# Side-chain chemistry of a nanobody against a putative integron gene cassette protein

A surface that mixes acidic and nonpolar side chains poses a double problem: a binder must cover the nonpolar parts while compensating any carboxylate that it deprives of water. The target here, a putative integron gene cassette protein from bacteria, presented such a site, formed largely by helices. All structures and effects on binding were computed from models of the complex, and none was measured.

Target sequence: MMTTARDVAEWMAAQFATTTYIYQETIVYKIKNEFGADFVYSNASGNLAIGKDVLKEFRKLTEGVVIWERSEKAWRKLRPNETYKGRQAD

Starting nanobody: EVQLVESGGGLVQPGGSLTLSCAASGFTISDYFMAWYRQAPGKKRELVAFITVSGNAMYMDSVKGRFTISRDNAKNSVYLQMNSLRAEDTAVYYCAAFDLRRPTLSWGQGTLVTVSS

Co-folded model of the target and the binder:
């Protein structure tokens, strides 16, 4: 079967079933190991980064329910008593 | 009310096979990620396999080639075919339906798989 960027994004979102935070610096290596180098790249700073198409699909999938927490460098779901105020928090 | 009921677990010898079933009620699985997790004694619950809404399956490395997840939206059910079973596959297996837009992930009660000589 051919894996798409949407499939990888769905796999990322499924991690919330067992984790509170999806850390960018950790999940990017899991993506490379699970799906291969086509879904990651070296960014301008020389760091391994999640593929832009994967992130685009992840943002679509998670709109309104998942935020980037800048201090943790990680994504998390809104807490039960939290109101969505945009993609970023901290 | 969302409910998942796992079945098909049992005692099996190494190298054997089992088919786990997960019947969903209270919702239609067609719009959900469906997954199997397992938990061995003293270990964290781990993702074994999942199947996307579009039907693409992903597996943890240790089960690739041995396990197959499938969905049957018409029967509102998900299956895990487990072949070439090993002792380390011994665990309680849980079915899950995941929808990001809801705050609650549904888990069944689990079905025990024991792989022993």
């Amino acid at each position: 079967m051919m894996t798409t960027a949407r499939d990888v994004a769905e796999w990322m979102a499924a991690q919330f079933a067992t984790t509170t935070y999806i850390y960018q610096e950790t999940i990017v290596y899991k993506i490379k190991n699970e799906f291969g180098a086509d879904f990651v790249y070296s960014n301008a700073s020389g760091n391994l980064a999640i593929g832009k198409d994967v992130l685009k699909e992840f943002r679509k999938l998670t709109e309104g329910v998942v935020i980037w927490e800048r201090s943790e460098k990680a994504w998390r779901k809104l807490r039960p008593n939290e109101t969505y105020k945009g993609r970023q928090a901290d | 009310e969302v409910q998942l009921v796992e079945s098909g677990g049992g005692l099996v010898q190494p190298g054997g096979s089992l088919t786990l079933s997960c019947a969903a009620s209270g919702f239609t699985i067609s719009d959900y990620f469906m997954a199997w997790y397992r938990q061995a004694p003293g270990k964290k619950r781990e993702l074994v396999a999942f199947i996307t809404v579009s039907g693409n399956a992903m597996y943890m490395d240790s089960v690739k080639g041995r396990f197959t997840i499938s969905r049957d939206n018409a029967k509102n059910s998900v299956y895990l075919q487990m072949n070439s079973l090993r002792a380390e596959d011994t665990a309680v297996y849980y079915c899950a339906a995941f929808d990001l837009r809801r705050p609650t992930l549904s888990w069944g009660q689990g079905t025990l798989v024991t792989v022993s000589s």

Residues were numbered sequentially along each chain, without an antibody numbering scheme. Each trial was compared with the reference, the best design up to that point.

## Trial 1. Position 33

Edited with arginine in place of Phe33, the binder was predicted to bind about as strongly as before. The phenylalanine, in the CDR1 loop, had rested against target Glu10. Arginine kept that contact and added a salt bridge, but also approached target Arg6, whose repulsion may have cancelled the gain. Phe33 stayed.

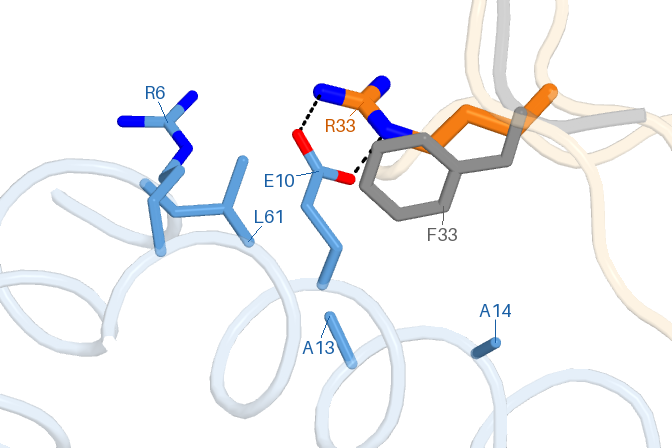
Arginine (orange) in place of Phe33 (gray), with target Arg6, Glu10, Ala13, Ala14 and Leu61 in blue. Only one of the repeated predictions is pictured each time, with dashes for its possible hydrogen bonds; the discussion ignores those that don't recur across predictions.

## Trial 2. Positions 33 and 52

In silico, affinity declined with aspartate in place of Phe33 and phenylalanine in place of Thr52. Both original residues had lain against target Glu10, and the variant could not be placed reliably. Charge repulsion in CDR1 or crowding in CDR2 could have been responsible. Neither edit was kept.

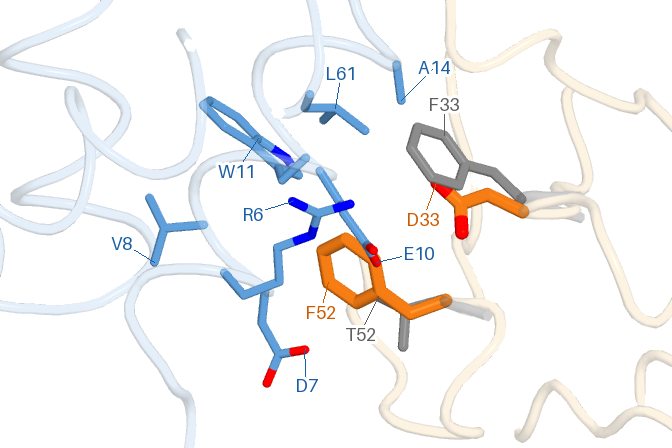
Aspartate and phenylalanine in place of Phe33 and Thr52, laid onto the reference pose near target Arg6, Asp7, Glu10 and Trp11.

## Trial 3. Position 52

Consider histidine in place of Thr52, which worsened predicted binding. Threonine had sat against target Glu10, whereas this variant found no dependable binding geometry, perhaps because the ring was too bulky. The reference was unchanged.

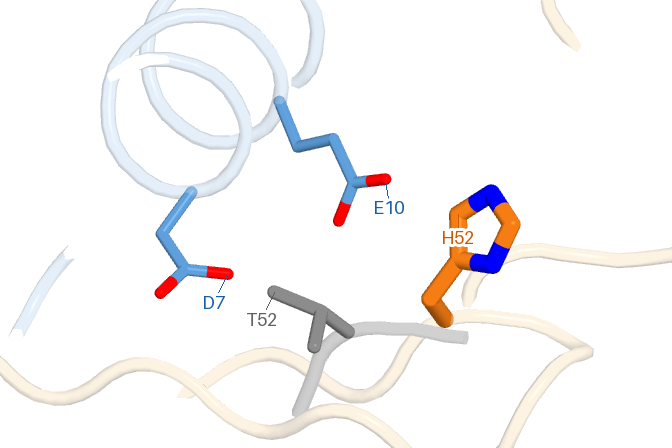
Histidine in place of Thr52, with target Asp7 and Glu10.

## Trial 4. Position 50

With valine engineered in place of Phe50, the target was expected to find the binder an essentially unchanged partner. The CDR2 ring had covered target Glu10 and Trp11, while valine only grazed Ala14. Binder Arg101 also lost its hydrogen bond to the backbone of target Leu61. The contacts did not explain why these losses cost so little. Phe50 was retained.

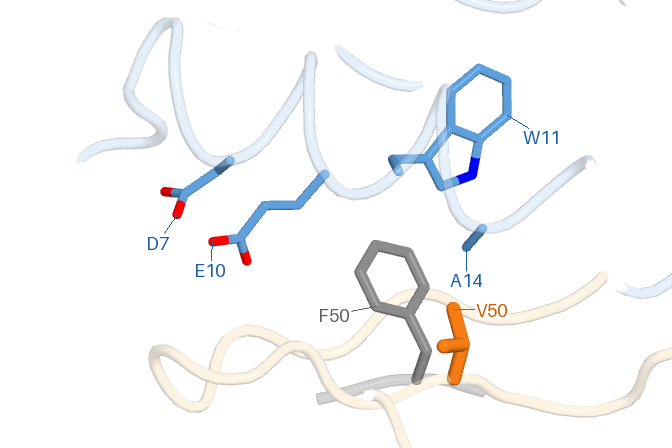
Valine in place of Phe50, with target Asp7, Glu10, Trp11 and Ala14.

## Trial 5. Position 55

With tryptophan in place of Gly55, modelled affinity stayed roughly level with the reference. Neither residue made lasting contact with the target from this CDR2 position, so the indole probably had nothing to bury itself against. Binder Trp107 gained contact with target Thr18, but the edit was not kept.

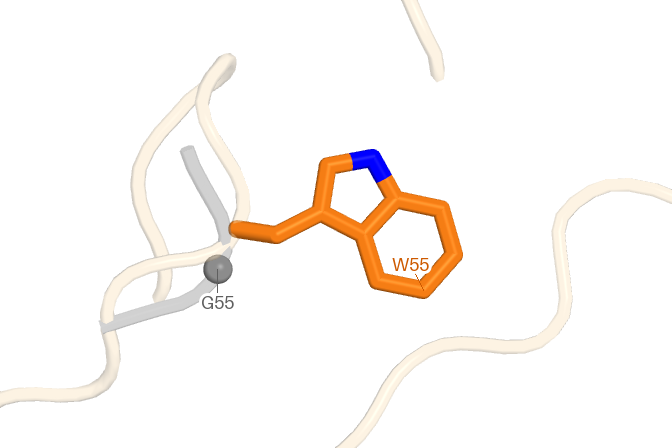
Tryptophan in place of Gly55, with no target residue near enough to draw.

## Trial 6. Position 53

Given arginine in place of Val53, the binder was predicted to hold the target about as strongly. This CDR2 valine had only brushed target Glu10. Arginine formed a salt bridge with it but came near target Arg6, suggesting the same trade of attraction for repulsion as at position 33. The starting design remained the reference.

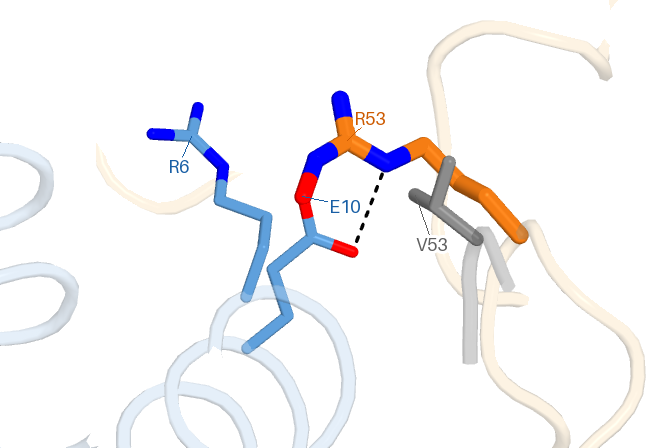
Arginine in place of Val53 near target Arg6 and Glu10, with the old binder laid onto the new pose.

## Trial 7. Positions 58 and 100

Computed affinity fell with aspartate in place of Met58 and asparagine in place of Leu100. The CDR2 methionine had touched target Phe35, and the CDR3 leucine target Ala13 and Leu61. No trustworthy complex emerged for the variant. Loss of nonpolar contact was a plausible cause, though the blame could not be divided. Both edits were dropped.

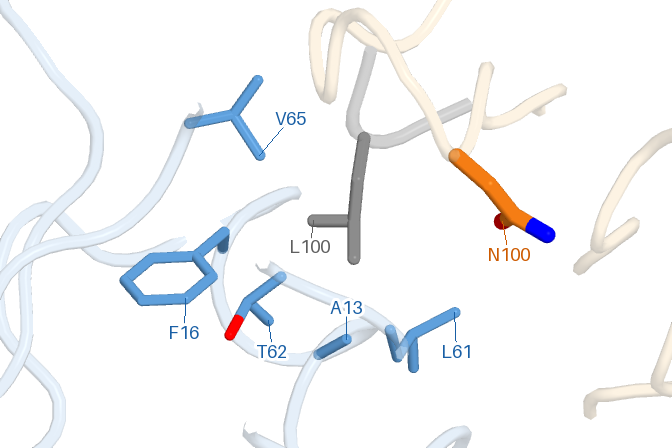
Asparagine in place of Leu100, laid onto the reference pose near target Ala13, Phe16 and Leu61.

## Trial 8. Position 105

Consider histidine in place of Leu105, which left predicted binding much as it was. The CDR3 leucine had leaned on target Ala17, whereas histidine made no persistent contact. Elsewhere, binder Asn56 reached target Met1. Leucine's bulk apparently contributed little, but histidine was not adopted.

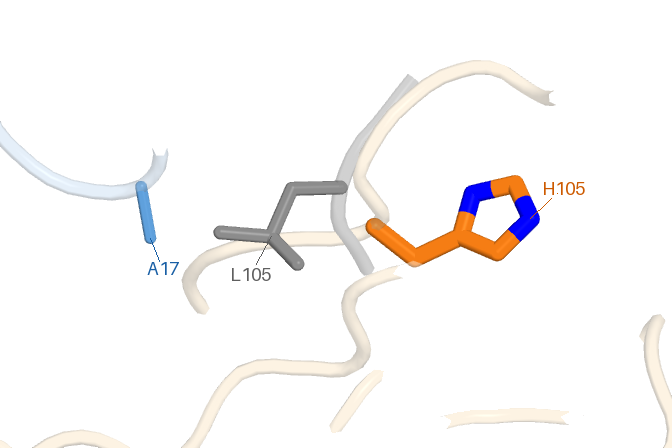
Histidine in place of Leu105, with target Ala17.

## Trial 9. Position 53

Threonine in place of Val53 made the binder a tighter predicted partner. Where valine had scarcely reached target Glu10, threonine settled against it and formed hydrogen bonds through both side chain and backbone. Binder Thr52 exchanged its Glu10 contact for a hydrogen bond to target Asp7, while binder Phe33 and Phe50 gained contact with target Trp11 and Phe35, respectively.

Threonine resembles valine in shape, so it probably satisfied the carboxylate without adding bulk or a charge near target Arg6. This variant became the reference.

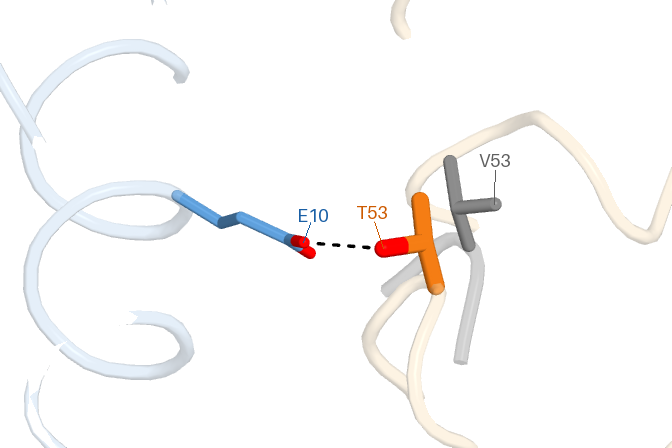
Threonine in place of Val53, with target Glu10.

## Trial 10. Position 52

With arginine in place of Thr52, modelled affinity sank below the reference. Salt bridges to target Asp7 and Glu10 replaced threonine's hydrogen bond to Asp7, but the binder shifted. Despite new contacts elsewhere, its Phe33 left target Trp11 and Ala14, and its Phe50 left target Phe35. The disturbed packing seemed to outweigh the charge pairing, and the edit was discarded.

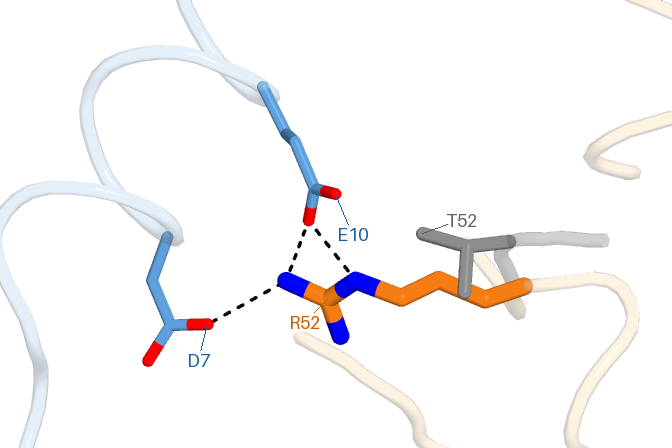
Arginine in place of Thr52 near target Asp7 and Glu10, with the old binder laid onto the new pose.

## Trial 11. Position 103

Edited with valine in place of Pro103, the binder was predicted to bind more strongly. The CDR3 proline had contacted target Phe16 and Lys77, with a hydrogen bond from its backbone to the lysine. Valine preserved these interactions and also reached target Thr62, Val65 and Val66, suggesting that its branched side chain filled this largely nonpolar patch better. Binder Met58 additionally met target Asp7. The edit was carried forward.

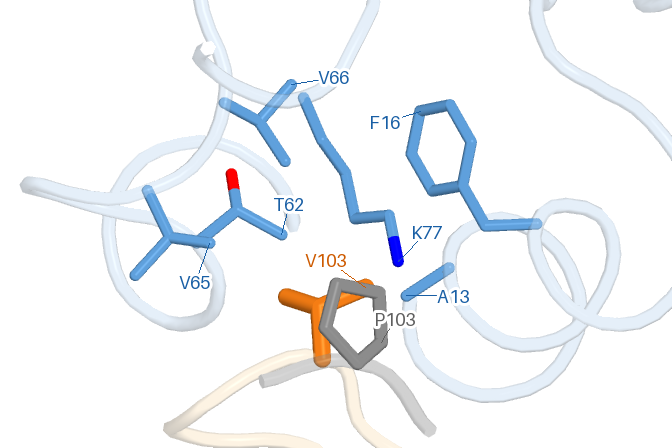
Valine in place of Pro103, with target Phe16, Thr62, Val65, Val66 and Lys77.

## Trial 12. Position 58

In silico, affinity with asparagine in place of Met58 was on par with the reference. Methionine's contacts with target Thr3, Asp7 and Phe35 gave way to a hydrogen bond to the backbone of target Glu34, and binder Asn56 lost touch with target Met1. The exchange appeared roughly even, and Met58 stayed.

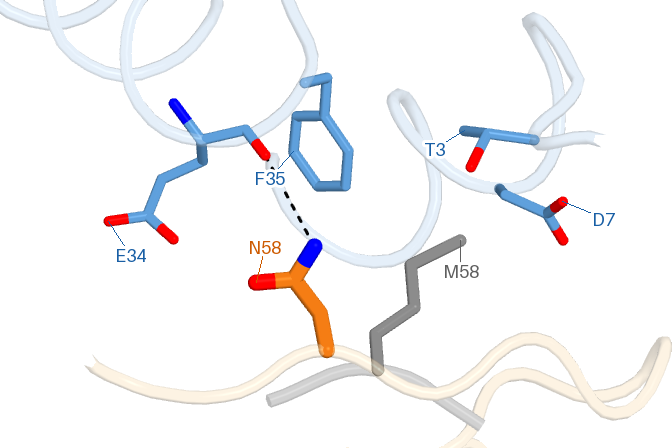
Asparagine in place of Met58, with target Thr3, Asp7, Glu34 and Phe35.

## Trial 13. Position 52

Consider asparagine in place of Thr52, which greatly worsened predicted binding. Threonine had hydrogen-bonded to target Asp7, and asparagine bonded to Glu10 as well. However, binder Thr53 lost its backbone bond to that glutamate, and binder Phe33 and Phe50 parted from target Trp11 and Phe35. The amide may have competed with its neighbour and unsettled the surrounding fit. It was rejected.

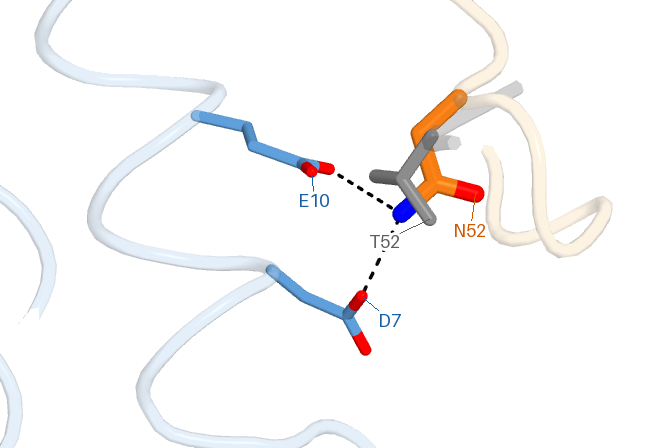
Asparagine in place of Thr52, with target Asp7 and Glu10.

## Trial 14. Positions 52 and 102

With tyrosine in place of Thr52 and tryptophan in place of Arg102, the target was expected to find the binder a far looser partner. Tyrosine lay against target Asp7, Glu10 and Trp11 without threonine's hydrogen bond. Binder Phe33, Phe50 and Asn56 lost their packing with target Trp11, Phe35 and Asp7, respectively. In CDR3, position 102 merely traded a glancing contact with target Val65 for one with Lys77. The pattern pointed to position 52 without isolating it, and neither edit was kept.

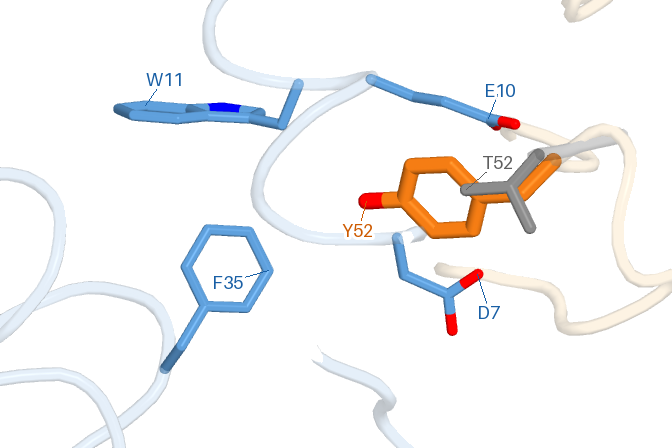
Tyrosine in place of Thr52, with target Asp7, Glu10, Trp11 and Phe35.

## Trial 15. Positions 33 and 56

With asparagine in place of Phe33 and tryptophan in place of Asn56, modelled affinity sank far below the reference. Position 33 still touched target Glu10 but no longer Trp11 or Ala14. In CDR2, Asn56 had hydrogen-bonded to target Asp7 and the Met2 backbone; tryptophan instead bonded to target Thr3 and reached Phe35, which binder Phe50 vacated. Either lost aromatic cover or added bulk could have done the harm. Both edits were dropped.

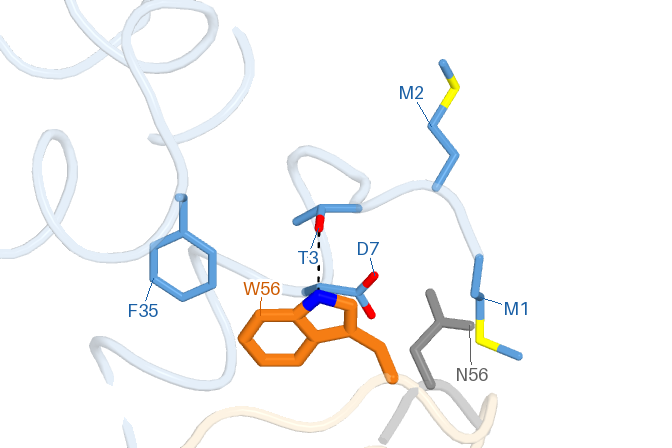
Tryptophan in place of Asn56, with target Met1, Met2, Thr3, Asp7 and Phe35.

## Trial 16. Positions 58 and 105

Given serine in place of Met58 and methionine in place of Leu105, the binder was predicted to bind more strongly. Serine gave up contacts with target Thr3, Asp7 and Phe35 for a hydrogen bond to Glu34, while position 105 remained against target Ala17. A hydroxyl suits an acidic neighbour, but neither edit could be credited alone. Both entered the reference.

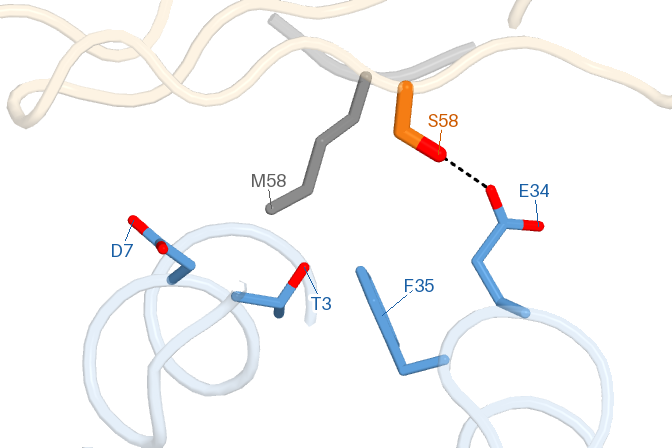
Serine in place of Met58, with target Thr3, Asp7, Glu34 and Phe35.

## Trial 17. Position 105

Computed affinity improved over the reference with alanine in place of Met105. Alanine kept the contact with target Ala17. Binder Phe98, also in CDR3, now met target Phe16, and the binder's framework residues Tyr37 and Trp107 met target Thr18 and Ala17, respectively. The shorter side chain probably let its neighbours close in on the helix. The edit was kept.

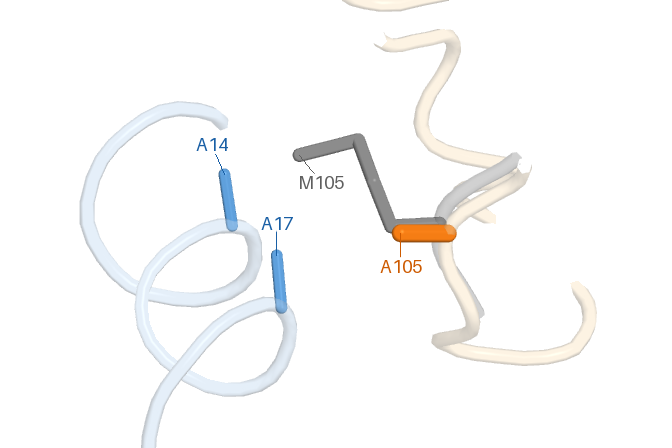
Alanine in place of Met105, with target Ala14 and Ala17.

## The best design and what the target wanted

The best design ranked far above the start in predicted binding, with a confidently modelled interface. It carried threonine in place of Val53, serine in place of Met58, valine in place of Pro103 and alanine in place of Leu105.

Final nanobody: EVQLVESGGGLVQPGGSLTLSCAASGFTISDYFMAWYRQAPGKKRELVAFITTSGNASYMDSVKGRFTISRDNAKNSVYLQMNSLRAEDTAVYYCAAFDLRRVTASWGQGTLVTVSS

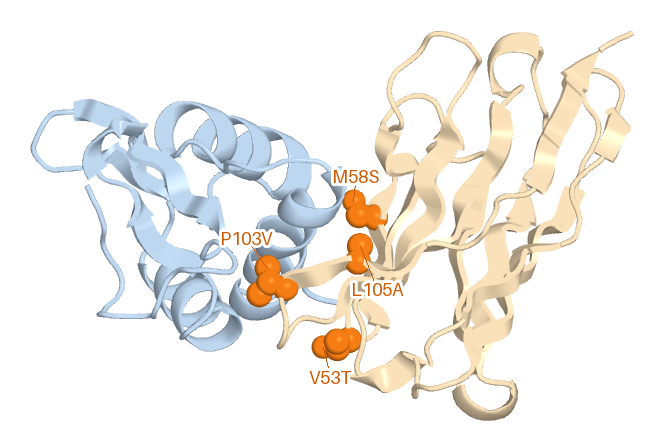
The final complex, with the target pale blue, the binder pale orange and side chains differing from the start as orange spheres.

The predictions favored small, neutral hydrogen-bond donors opposite the target's acidic residues: binder Thr52 and Ser54 at target Asp7, and binder Thr53 at target Glu10. Serine at binder position 58 fitted this theme, although it was tested only in a pair.

Nonpolar contact carried much of the remaining interface. Binder Phe33 and Phe50 covered target Trp11, though each tolerated a substitution in the starting design, and binder Phe98 lay across target Ala13, Ala14, Phe16 and Ala17. In CDR3, the models preferred a compact, branched hydrophobe at 103 and a very small side chain at 105, with binder Tyr37 and Trp107 against target Thr18.

Above all, the predictions argued against enlarging binder Thr52, since every variant that did so fared worse, even with added salt bridges or hydrogen bonds. They gave no reward for arginine near target Arg6, and they disfavored the paired edits that put short polar residues in place of binder Phe33 or Leu100.